A tyrosine in a loop of YybR, a putative bacterial HTH-type transcriptional regulator, marks a site that also takes in neighbouring helices and strands. A nanobody is modelled against this surface.

Target sequence: MDDNLSLFGKCPVTTAQKVISGKWAIVIFYNLYSGTKRFGELQKLIPGITQAMLTSQLRSLEGYGLINRVVYPEVPPKVEYSLTEIGNKFIPVLKSLENWGSEYISYIKSEKK

Starting nanobody: QVQLQESGGGLVQAGGSLRLSCAASGSTSSILTMGWYRQAPGKEREQVAGINDYDFTYYADSVKGRFTISRDNDTVYLQMNSLKPEDTAVYYCAAEAVSRRNPRRTERYWGQGTQVTVSS

All structures and effects here are computed: each verdict comes from a prediction model's score for the interface, and none from an experiment. Residues are numbered sequentially along each chain, without an antibody numbering scheme.

At the start, the nanobody's CDR2 lies against that tyrosine, target Y33, and along the helix bearing N88, I91 and K95. CDR3 reaches target G35, T36, N68, E80, S82 and E85. From the framework, E44 forms a salt bridge with target R38, and Q47 hydrogen-bonds to target S34 and K37. Every mutation is in the nanobody and is made in the parent sequence, meaning the best design so far.

With V98A in CDR3, predicted affinity rises. Alanine rests against target E85 as valine did, while nearby contacts shift. Binder R104 now meets target G65, and binder T106 trades a hydrogen bond to target N68 for packing against it and a bond to the backbone of target L83. The smaller side chain may let the loop settle differently. V98A enters the parent sequence.

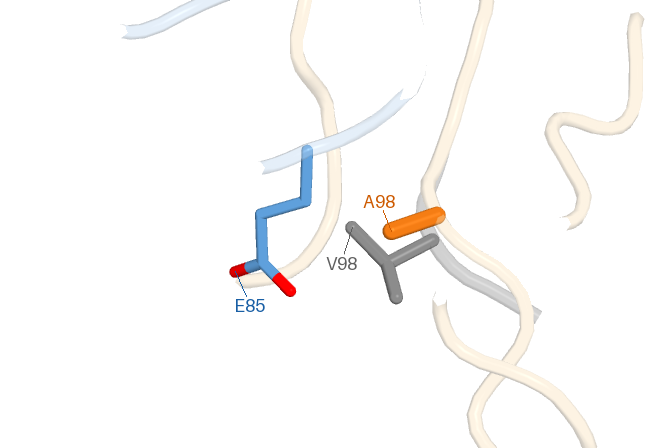
V98A beside target E85, with the old side chain in gray, the new one in orange and the target in blue. Only one of the repeated predictions is pictured each time, with dashes for its possible hydrogen bonds; the description keeps to bonds found in a majority of the models.

R108D, also in CDR3, is predicted to impair binding severely. The arginine lies against target T36 and forms a salt bridge with target E80, whereas the variant cannot be placed reliably. Aspartate is shorter and negatively charged, so it probably both removes the bridge and repels the glutamate.

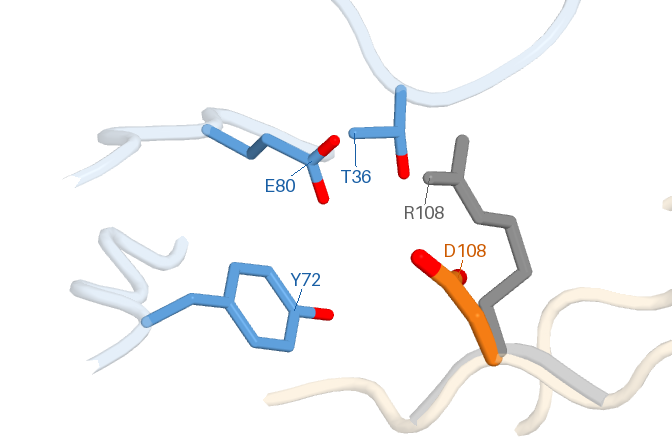
R108D laid onto the parent's pose, with target T36, Y72 and E80.

The pair L32N in CDR1 and F56Y in CDR2 is inferior by the score. Tyrosine keeps the phenylalanine's contacts with target I91 and K95 and adds Y33 and L94. Asparagine, however, retains only target N88 where leucine also reached E85. Binder D53 loses its hydrogen bond to N88, and CDR3 loses packing on target G65 and N68. These losses may outweigh the gains, though neither mutation can be blamed alone.

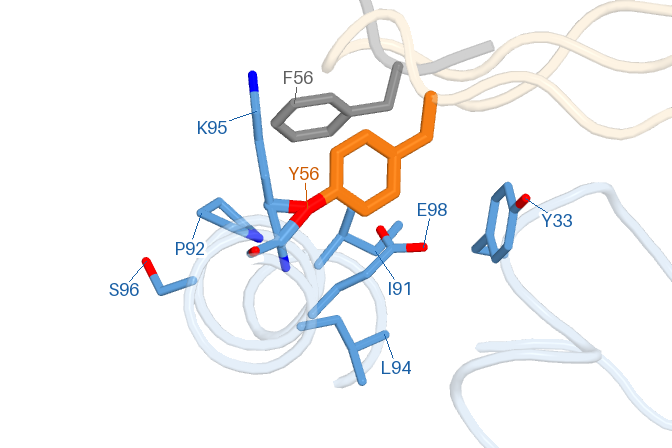
F56Y among target Y33, I91, L94 and K95.

When Y54E, E96H, P103N and R105T are combined, predicted affinity falls sharply, and no dependable pose emerges. In the parent sequence, Y54 covers target N88, K89, I91 and P92, and E96 hydrogen-bonds to both the side chain and backbone of target T36. Binder P103 and R105 only graze the surface, so the first two mutations are the likelier causes.

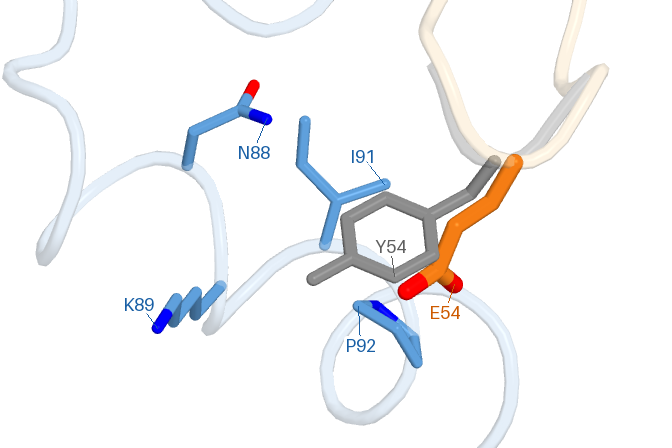
Y54E superimposed on the parent's pose, with target N88, K89, I91 and P92.

F56Q alone is far inferior by the score. The phenylalanine ring sits against target I91 and K95, and with glutamine the docking becomes uncertain. Isoleucine and the hydrocarbon stem of lysine offer a nonpolar surface, which a polar amide probably covers poorly.

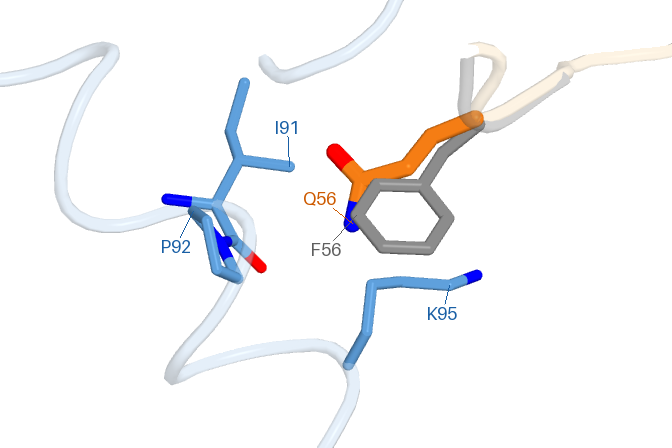
F56Q placed in the parent's pose, near target I91, P92 and K95.

Together, D53T and Y58L in CDR2 are predicted to impair binding. Threonine gives up the aspartate's hydrogen bond to target N88 and finds no lasting partner. Leucine only brushes target Y33, S34 and K37, where tyrosine lay against the first two. Each mutation weakens a contact, and either could account for the result.

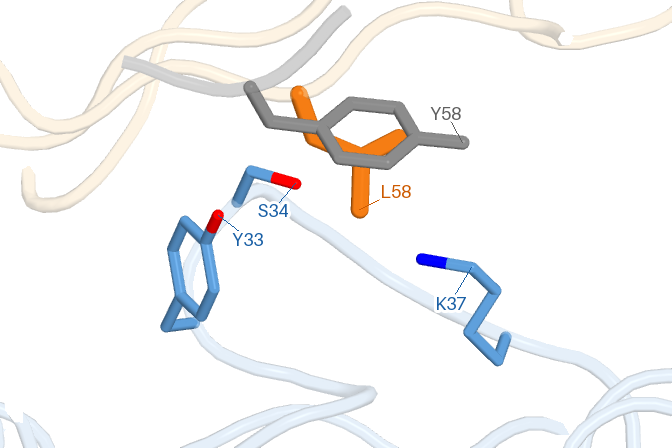
Y58L beside target Y33, S34 and K37.

A variant carrying Y54K, T57V, R104H and T106S shows a steep fall in predicted affinity. Its pose is unresolved, so only the old contacts offer clues. Binder Y54 covers the target helix, T57 bonds through its backbone to target Y33, R104 touches target G65, and T106 engages target N68 and L83. Valine could in principle keep a backbone bond, and loss of the aromatic ring is a plausible but unproven cause.

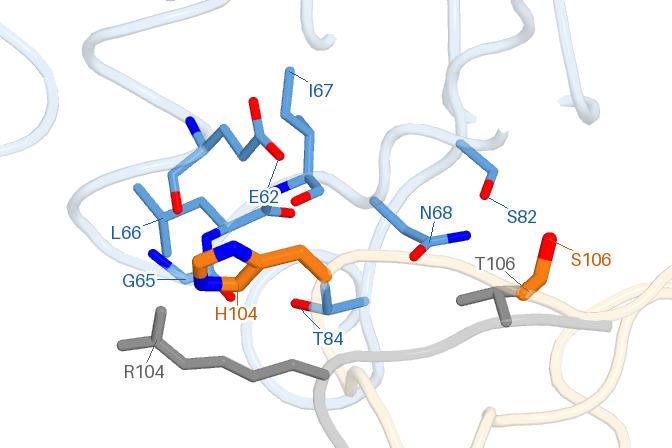
R104H and T106S laid onto the parent's pose, near target G65, N68, S82 and T84.

Pairing N52V with F56Q is predicted to impair binding greatly. Both original residues touch target I91, and the variant has no trustworthy placement. Since F56Q does similar harm alone, this says little about valine at position 52.

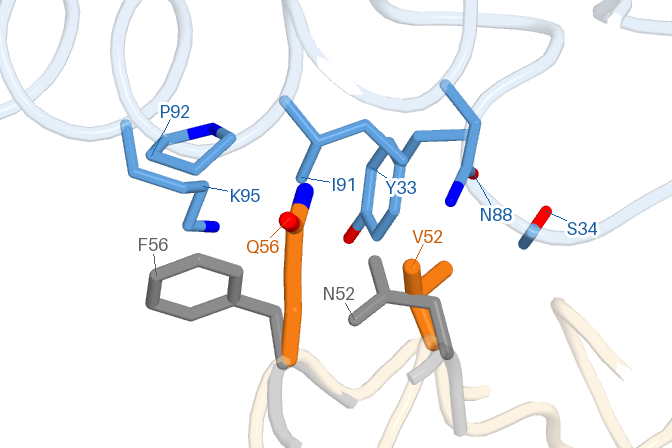
F56Q and N52V in the parent's pose, with target Y33, N88, I91 and K95.

Y54G lowers predicted affinity. Glycine removes the entire side chain that spans target N88, K89, I91 and P92, and the complex is no longer modelled with confidence. This single mutation suggests that the ring's packing matters, although glycine may also make CDR2 more flexible. The parent sequence still carries only V98A.

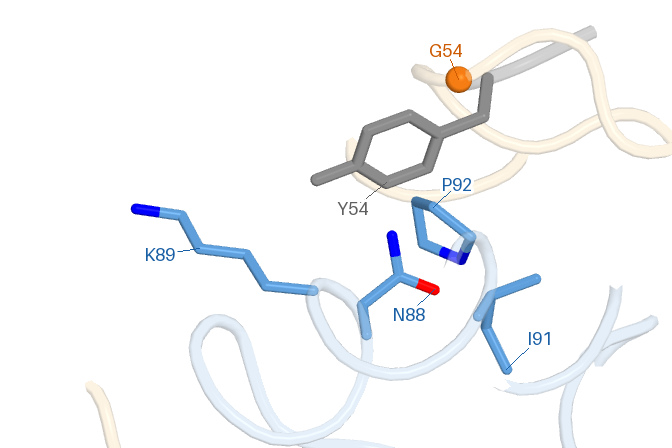
Y54G opposite target N88, K89, I91 and P92.

F56M with Y58R is predicted to improve binding. Methionine preserves the contacts with target I91 and K95 and also reaches Y33, which suggests that a nonpolar chain can serve here without a ring. Arginine keeps the packing on target Y33 and S34, extends it to Y30, and hydrogen-bonds to N31, Y33 and the backbone of Y30. Its long stem and donor-rich tip appear to suit this mixed aromatic and polar patch. Binder Y54 loses touch with target K89. Both mutations are carried forward, their separate contributions unknown.

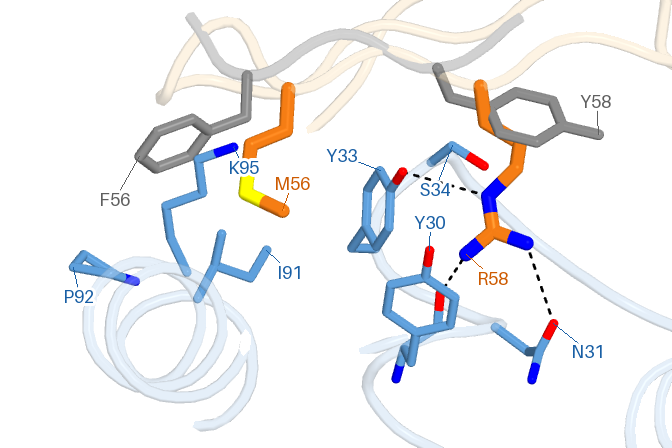
Y58R and F56M with target Y30, N31, Y33, S34, I91 and K95.

R100P and T106V leave predicted affinity essentially unchanged. Position 100 has no persistent target contact with either residue. Valine at 106 keeps the packing and backbone hydrogen bond with target N68, but loses the contact with S82 and the bond to the L83 backbone. Meanwhile, binder R105 gains a hydrogen bond to N68, and Y54 slips off target N88. The changes may roughly cancel, and the parent sequence is retained.

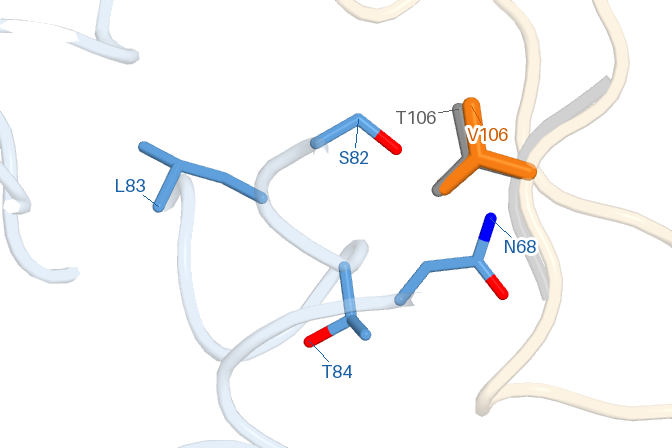
T106V near target N68, S82, L83 and T84.

R105K plus R108N is much inferior by the score and yields no reliable pose. Binder R105 scarcely reaches target N68, and lysine conserves its charge. Asparagine at 108 cannot form the salt bridge with target E80, making it the stronger suspect.

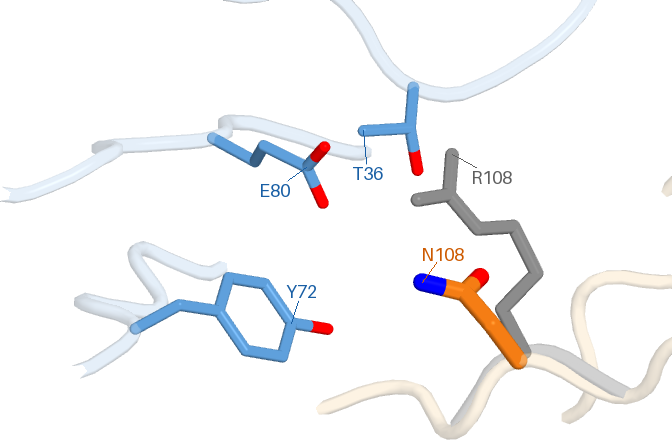
R108N overlaid on the parent's pose, with target T36, Y72 and E80.

The combination of L32M, T33V, T106V and E107I is superior by the score. In CDR1, methionine adds target T84 to the leucine's contacts with E85 and N88, and valine at 33 extends from target S34 to G35. In CDR3, V106 keeps only its packing on target N68, while position 107 has no stable contact before or after. Broader CDR1 packing is a reasonable explanation, but removing the charge at 107 could act indirectly. All four mutations join the parent sequence.

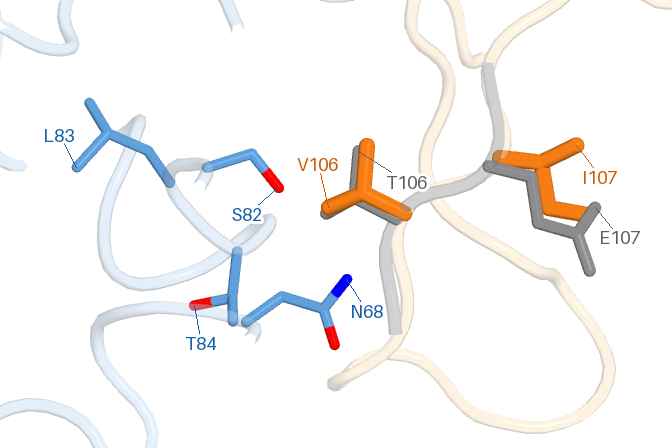
T106V and E107I with target N68, S82, L83 and T84.

With M32K and P103H, predicted affinity falls. Lysine touches only target N88, giving up T84 and E85, and binder D53 again loses its hydrogen bond to N88. Histidine gains a hydrogen bond to target E85, which proline merely skimmed, but this apparently does not compensate. As in the L32N variant, a more polar residue at 32 accompanies reduced packing.

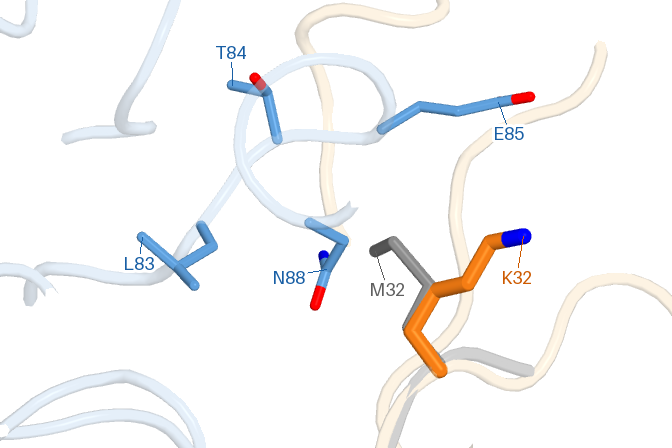
M32K beside target L83, T84, E85 and N88.

N52M together with R108Q brings a large drop in predicted affinity, leaving the binding orientation uncertain. In the current parent sequence, N52 hydrogen-bonds to the backbone of target Y33, a role that methionine's side chain is unlikely to fill. Glutamine at 108 lacks the charge to pair with target E80. Either loss could matter, and the second agrees with the other replacements of R108.

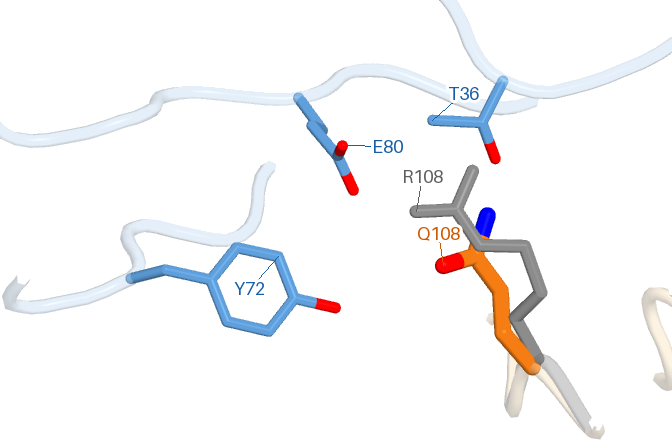
R108Q set into the parent's pose, with target T36, Y72 and E80.

R104N is about level with the parent sequence by the score and is not adopted. Arginine rests on target G65, whereas asparagine makes only glancing contact with G65, N68 and T84. That packing therefore seems to contribute little.

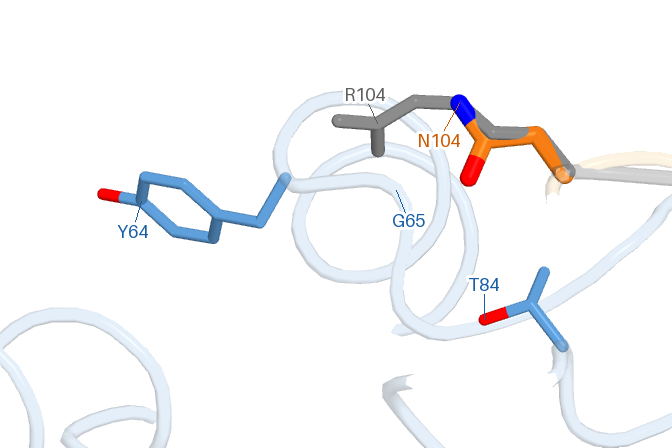
R104N near target Y64, G65 and T84.

The best design overall carries L32M, T33V, F56M, Y58R, V98A, T106V and E107I. It is far superior to the starting nanobody by the score, and its interface is predicted with moderate confidence.

Final sequence: QVQLQESGGGLVQAGGSLRLSCAASGSTSSIMVMGWYRQAPGKEREQVAGINDYDMTRYADSVKGRFTISRDNDTVYLQMNSLKPEDTAVYYCAAEAASRRNPRRVIRYWGQGTQVTVSS

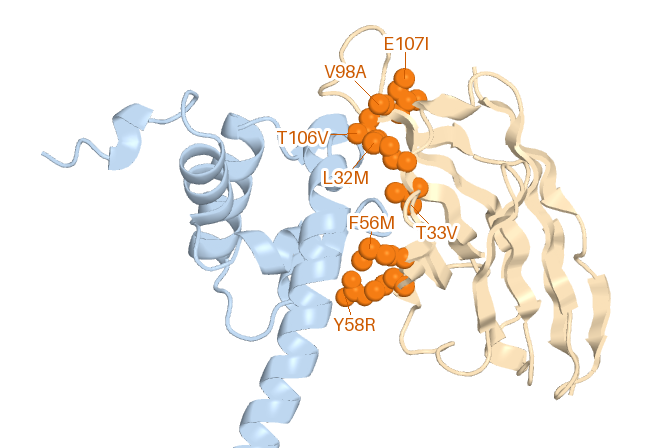
The whole final complex, with the target in pale blue, the nanobody in pale orange and the side chains that differ from the start as orange spheres.

Against this target, the predictions favor arginine at binder position 108, paired with target E80, and substantial packing on the helix around target I91, supplied by tyrosine at 54 and a nonpolar residue such as methionine or phenylalanine at 56. Single mutations support the importance of all three positions, and also favor alanine over valine at 98. Evidence from combined mutations favors arginine at 58 against target Y30, N31 and Y33, with methionine at 32 and valine at 33 for nonpolar packing. The best design also retains the polar contacts of binder E44, Q47, N52, D53 and E96, none of which is tested alone, while positions 100, 104 and 106 appear more tolerant. The predictions argue against an acidic or neutral replacement at 108, glutamine at 56, removal of the ring at 54 and, less certainly, a polar or charged side chain at 32.